Fitting a small helical binder to a TrpR-like protein

A lone tryptophan marks one end of this binding site, beside a stretch of helix rich in phenylalanine, methionine and acidic side chains. The target is a TrpR-like protein of the YerC/YecD family from Candidatus Gottesmanbacteria, and the binder is a helical miniprotein of 93 residues. All structures and binding effects here come from computation, and none is an experimental finding.

Target sequence: MTQVSRRLINKKTHDRIYKLFISGLIGCNSFTLTSSVIEDLLTPTEQVMLAKRFSIAYMLLEGYDYRTISSILRVSSATINAVATTLHIGGSGLRSIVMSIKKDEKMKEFVDEFSDALQDMIASARGQNWSASKKMLWQARKDRQKAF

Starting binder: DDDDSIRFYIFLFFLAFFAFRNFLRAIERRAENADGEEREEIIEDAYRNFDRIERLFFSAVEYVRDRNGDVGELFELFERARERFRRFRRRHH

This is the structural model for those sequences.
Amino acid sequence: MTQVSRRLINKKTHDRIYKLFISGLIGCNSFTLTSSVIEDLLTPTEQVMLAKRFSIAYMLLEGYDYRTISSILRVSSATINAVATTLHIGGSGLRSIVMSIKKDEKMKEFVDEFSDALQDMIASARGQNWSASKKMLWQARKDRQKAF
Amino acid sequence: DDDDSIRFYIFLFFLAFFAFRNFLRAIERRAENADGEEREEIIEDAYRNFDRIERLFFSAVEYVRDRNGDVGELFELFERARERFRRFRRRHH
Repeated sequence: MTQVSRRLINKKTHDRIYKLFISGLIGCNSFTLTSSVIEDLLTPTEQVMLAKRFSIAYMLLEGYDYRTISSILRVSSATINAVATTLHIGGSGLRSIVMSIKKDEKMKEFVDEFSDALQDMIASARGQNWSASKKMLWQARKDRQKAF
Repeated sequence: DDDDSIRFYIFLFFLAFFAFRNFLRAIERRAENADGEEREEIIEDAYRNFDRIERLFFSAVEYVRDRNGDVGELFELFERARERFRRFRRRHH
């Protein structure tokens, strides 16, 4: 009997704090709001650590080797292995969201290529100053270039 | 959902194909009125824009095929773009 009320209070509290946190995450429906909540809730070190762990999962699922991941993200192989282990023993949620992000990135790349092609064809058909247009398009493409 | 994404890829490629046809028509008129150096630049632009259509085609086919979608419409549109570009090349070297 001595543990019944402690277990009930601990279980109820435990369940509530997790439900509250998950409800908060579900409510983060924009980059700006999500970024603000993460900045308010986590230290800068915790933010970098989480961002790196997520990026490791992304890079592993893309097929990058440990050396490349370690070099780009400046992480130890032990850190990479911890994420790889999570993905191997389950990780269905992490795998699902990373695959969704990869899909969205491919679509964005396609839309960007389409937009670039359309703009260039229109400029060419009108006989506009090609050199200035090319400079602007080259700079925009360079600014969009991803580290990985 | 995958069906909506597949339709979107095919739709955007259709728009790119349509834009490419209009582009070729416009630059044929410009090439008729251009001197040798300007004319060569116009023809080079046509080659560059066909390369872009080809890259869009392969990207769309890869996406649709990976999701077991029907790529037939994409191949038909690209074949029409290739034929239109072949006619342009024969006319302008």

The starting design is the first lead, and each round makes substitutions in whichever binder is the current lead.

The thing to know about round one, p.Asn49Gln/p.Leu56Val, is that it is predicted to weaken the interaction greatly. Both positions lie on the binder's second helix, where Asn49 touches the target's Met121 and Leu56 rests against its Phe110, Glu113 and Phe114. Valine may be too short to reach those aromatic rings, but the variant has no reliable pose, and either change could be responsible.

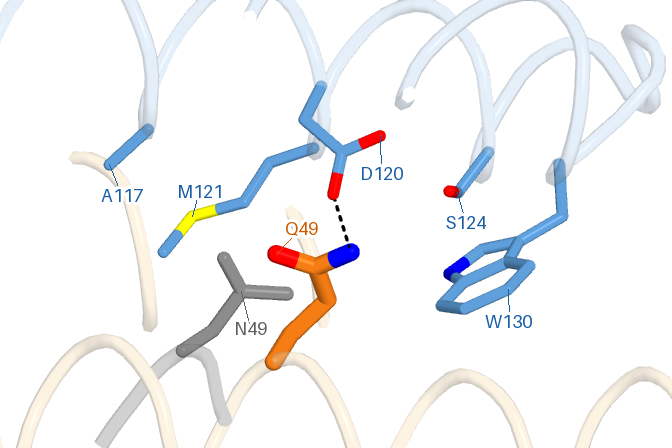
The p.Asn49Gln substitution near target Asp120, Met121 and Ser124, with the old side chain gray, the new one orange and target residues blue. Dashes in these pictures mark polar contacts in a single prediction; some don't hold up in repeat predictions, and the text doesn't count them.

Round two evaluates p.Asp4Phe/p.Phe17Tyr/p.Asn49Leu, and this binder is predicted to bind more strongly than the current lead. On the first helix, Asp4 has no steady partner, whereas Phe4 reaches the target's Ile97 and Ile101. Leu49 keeps the contact with target Met121 and adds Asp120, while position 17 has no stable contact before or after. Burying more nonpolar surface plausibly helps, although the pose also shifts and the credit cannot be divided. All three substitutions carry forward.

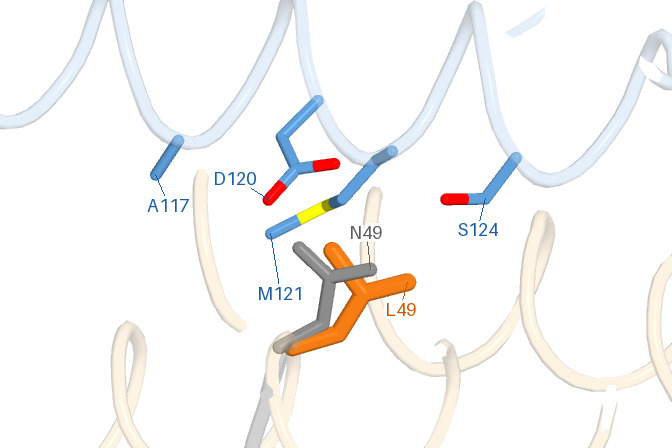
The p.Asn49Leu substitution near target Asp120 and Met121, with the old binder laid onto the new pose.

Round three models p.Leu12Phe/p.Leu56Ile, which appears to impair binding severely. In the current lead, Leu12 on the first helix nestles among the target's Tyr58, Phe110, Val111 and Phe114, and Leu56 shares two of those partners. A rigid ring might overcrowd this cluster, but no dependable pose emerges to show it. Both leucines stay.

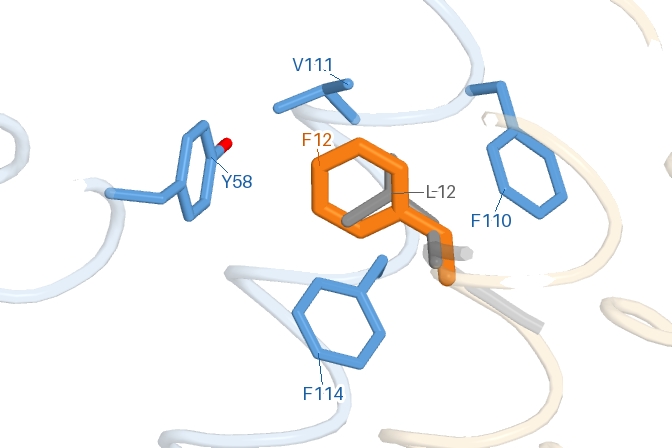
The p.Leu12Phe substitution among target Tyr58, Phe110, Val111 and Phe114.

Think of round four, p.Phe13Tyr/p.Ile27Thr, as a neutral change for predicted binding. Both sit on the first helix. Position 13 has no steady target contact with either ring, and the smaller, more polar Thr27 gives up isoleucine's hold on target Ser124 and Ala125. Binder Phe23 picks up Ser124, which may compensate. The current lead stands.

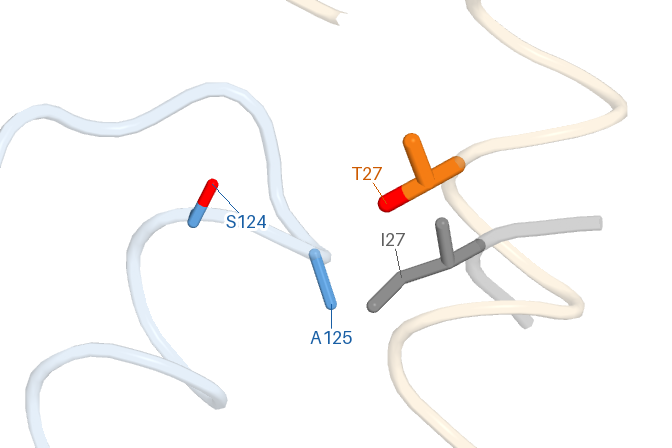
The p.Ile27Thr substitution beside target Ser124 and Ala125.

In round five, the computed affinity of p.Leu56Ile comes out about even with the current lead. Isoleucine keeps the target's Phe110 and Glu113 but loses Phe114. It is not adopted, yet its harmlessness alone suggests that Phe12, or the combination, causes the trouble in round three.

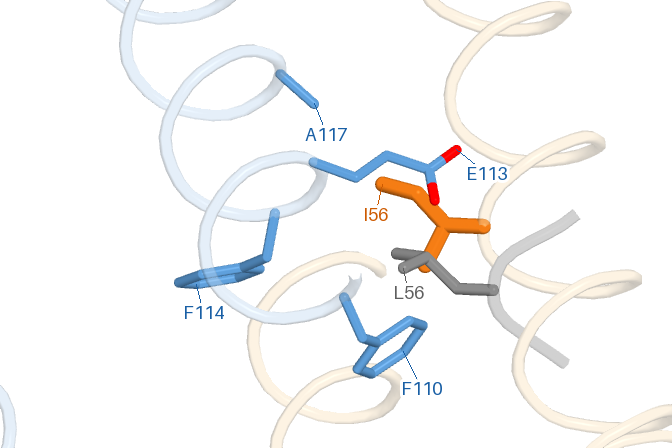
The p.Leu56Ile substitution facing target Phe110, Glu113 and Phe114.

The thing to know about p.Leu12Met, in round six, is that it leaves the predicted interaction much as it is. Methionine meets the same target residues as leucine: Tyr58, Phe110, Val111 and Phe114. A flexible nonpolar chain of similar volume can presumably adapt to a space where a ring would struggle. Leu12 remains.

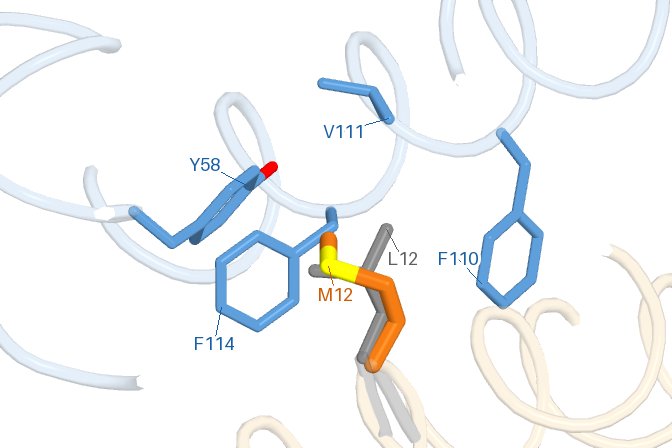
The p.Leu12Met substitution among target Tyr58, Phe110, Val111 and Phe114.

Round seven evaluates p.Phe4Val/p.Arg30Pro, and this binder is expected to bind far more weakly than the current lead. Val4 retains the target's Ile101 but no longer reaches Ile97. Pro30 forfeits arginine's hydrogen bond to the backbone of target Ser124 and its contact with Gly127, and proline may also distort the first helix. Both ends of that helix lose grip, and neither substitution is kept.

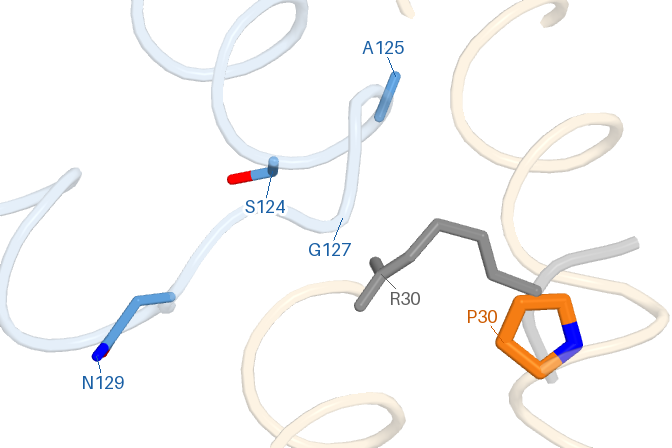
The p.Arg30Pro substitution near target Ser124, Ala125 and Gly127.

Modeled in round eight is p.Ala19Leu/p.Tyr63Trp, which appears to damage binding badly. Ala19, midway along the first helix, touches the target's Ile72. Tyr63, on the second, hydrogen-bonds to target Asp104 and leans on Lys106. Both replacements add bulk, and tryptophan lacks tyrosine's hydroxyl, but without a trustworthy pose these remain possible causes only. The pair is dropped.

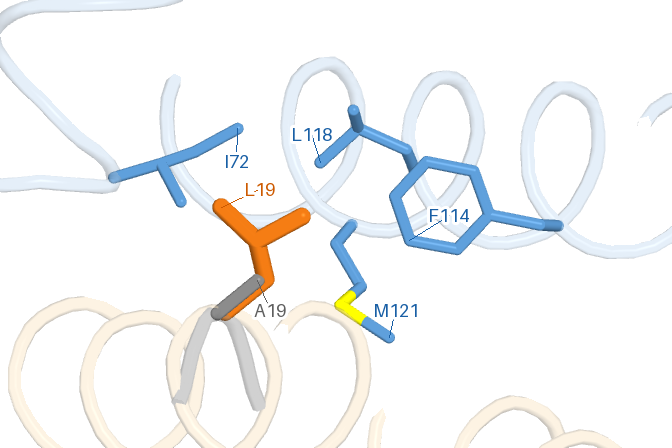
The p.Ala19Leu substitution near target Ile72, Phe114, Leu118 and Met121, with the variant laid onto the earlier pose.

Think of round nine, p.Phe18Leu, as an upgrade to predicted binding. This first-helix position only grazes the target's Ile72, with either side chain, so the contacts do not explain the gain. Leu18 joins the current lead.

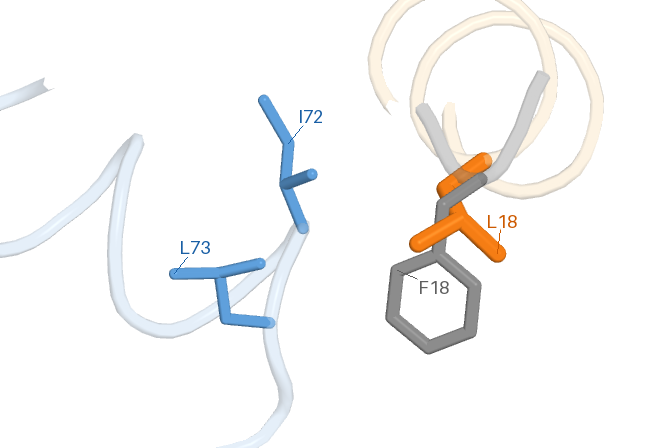
The p.Phe18Leu substitution near target Ile72 and Leu73.

In round ten, the modeled affinity of p.Arg30Glu/p.Arg52Asn comes out behind the current lead. Glu30 cannot donate arginine's hydrogen bond to the target's Ser124 backbone and finds no steady partner. On the second helix, Asn52 still touches target Ala117 and Asp120 and adds Met121, but the salt bridge to Asp120 is gone and the pose moves. Positive charge probably suits this acidic stretch better. Both arginines stay.

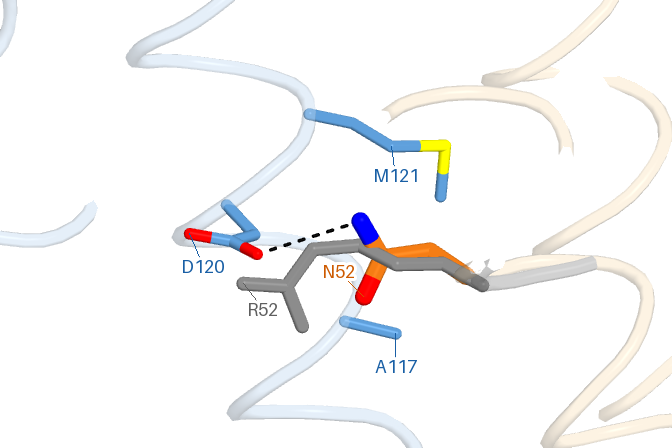
The p.Arg52Asn substitution near target Ala117, Asp120 and Met121, with the old binder laid onto the new pose.

The thing to know about round eleven, p.Phe11Arg/p.Arg30Tyr/p.Arg52Tyr, is that it sharply weakens the computed interaction. Phe11, on the first helix, lies against the target's Ser55 and Tyr58, and arginine puts a charge in place of that ring. The tyrosines remove the side chains that bond to target Ser124 and Asp120. No credible pose results, the effects cannot be separated, and the current lead is unchanged.

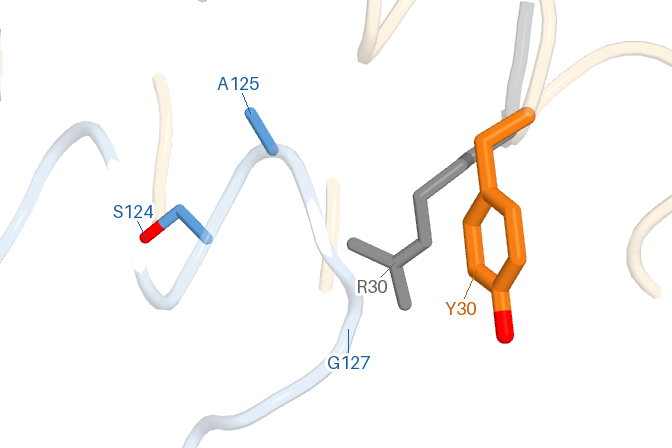
The p.Arg30Tyr substitution near target Ser124, Ala125 and Gly127, with the variant laid onto the earlier pose.

Round twelve evaluates p.Ala26Phe/p.Ala60Ile, and this binder is predicted to bind much more weakly than the current lead. Ala26 on the first helix meets the target's Ala125, and Ala60 on the second meets its Phe110. Where a methyl group already reaches the target, a larger side chain may push the helices apart, though the variant gives no reliable pose to confirm this. Both alanines are retained.

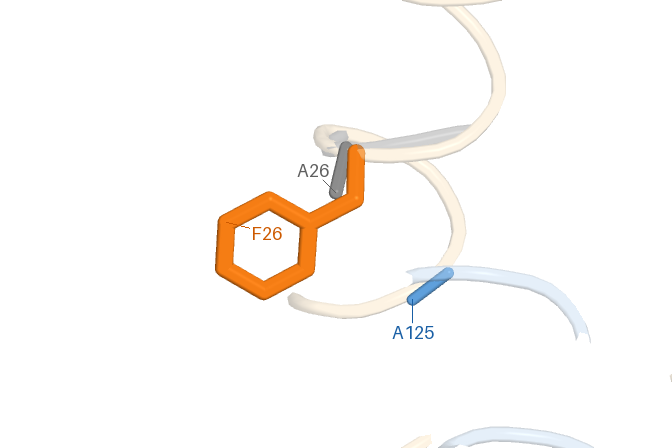
The p.Ala26Phe substitution opposite target Ala125, with the variant laid onto the earlier pose.

Round thirteen models p.Ala19Tyr, which appears to impair binding greatly. Tyrosine trades alanine's contact with target Ile72 for Leu118, Met121 and Ile122. That looks attractive locally, but the binder shifts, with its Phe4 losing target Ile101 and its Phe8 losing Tyr58. Together with round eight, this suggests that bulk at position 19 disturbs the wider fit. Ala19 stays.

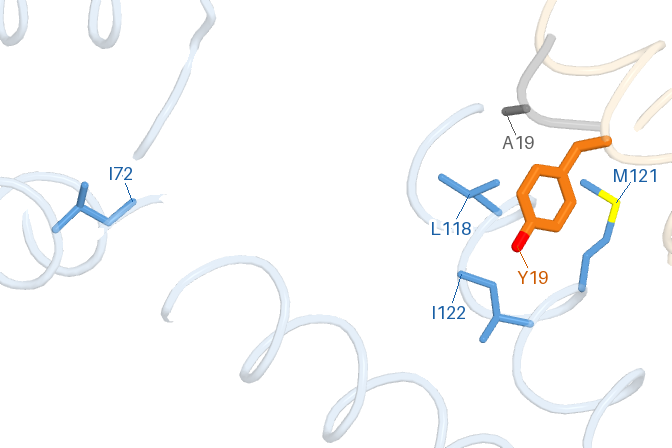
The p.Ala19Tyr substitution near target Ile72, Leu118, Met121 and Ile122.

Think of round fourteen, p.Ser5Phe/p.Phe8Leu, as a step up in predicted binding. Near the start of the first helix, Ser5 merely brushes the target's Met107, while Phe5 lies across Ser100, Asp104 and Met107. Leu8 keeps target Ile101 and Met107 and exchanges Tyr58 for Ile97. The pose shifts, bringing binder Leu12 onto target Phe54 and binder Phe14 onto Ser35 and Ile38, though some older contacts go. Moving the ring along the helix may give a closer fit, and both substitutions carry forward as a pair.

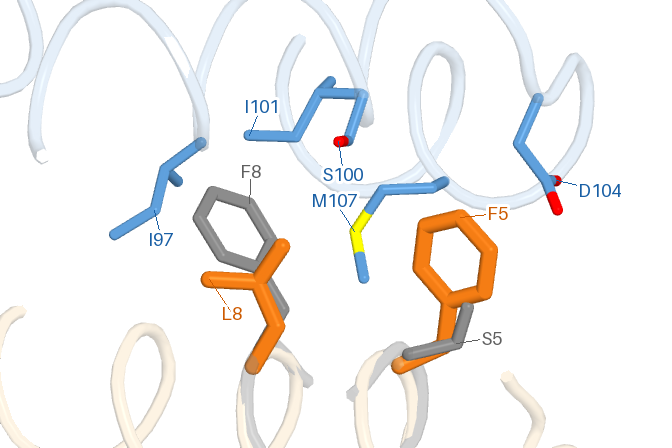
The p.Ser5Phe/p.Phe8Leu substitutions near target Ile97, Ser100, Ile101, Asp104 and Met107, with the old binder laid onto the new pose.

In round fifteen, the predicted affinity of p.Leu8Lys/p.Asn22Arg comes out far behind the current lead. Lys8 holds on to the target's Met107 but loses Ile97 and Ile101, nonpolar partners that offer a charge little. Further along the first helix, Asn22 touches target Pro44 and Val48 and hydrogen-bonds to Gln47, whereas Arg22 makes no steady contact. The pose shifts, and either loss could matter. Neither substitution is kept.

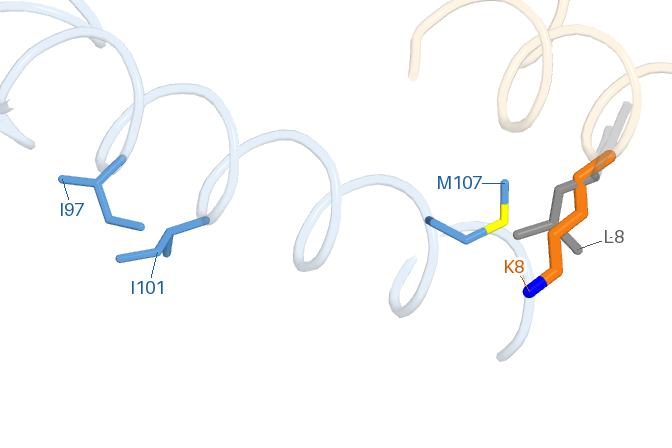
The p.Leu8Lys substitution near target Ile97, Ile101 and Met107.

The best design overall is therefore the one from round fourteen, p.Asp4Phe/p.Ser5Phe/p.Phe8Leu/p.Phe17Tyr/p.Phe18Leu/p.Asn49Leu. It is predicted to bind far better than the start, with a confidently modeled interface.

Final binder: DDDFFIRLYIFLFFLAYLAFRNFLRAIERRAENADGEEREEIIEDAYRLFDRIERLFFSAVEYVRDRNGDVGELFELFERARERFRRFRRRHH

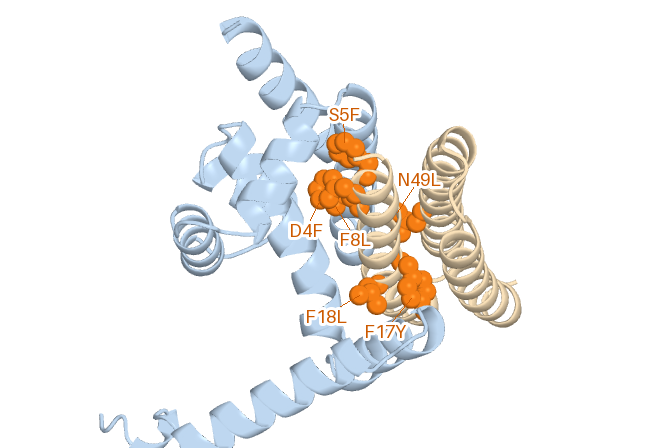
The final complex, with the target pale blue, the binder pale orange and side chains that differ from the start as orange spheres.

The predictions favor a long nonpolar face on the binder. Phe4, Phe5 and Leu8 cover the target's patch around Ile97, Ile101 and Met107. Medium-sized aliphatic side chains at binder positions 12 and 56 suit target Phe110 and its aromatic neighbors, with methionine and isoleucine, respectively, tolerated in earlier poses. Binder Phe20, Phe23 and Leu49 gather around target Met121.

Polar groups are favored where they have specific partners: binder Arg30 with the target's Ser124 backbone, Arg52 with its Asp120, and Asn22 with its Gln47. In the final pose, binder Tyr17 also hydrogen-bonds to target Glu39, and Leu18 touches Glu39 and Gln47.

The clearest thing to avoid is a large side chain at binder position 19. On weaker evidence, from combined substitutions, the predictions also disfavor a ring at 12, extra bulk at 26 or 60, a charge at 8, and giving up Arg30 or Arg52.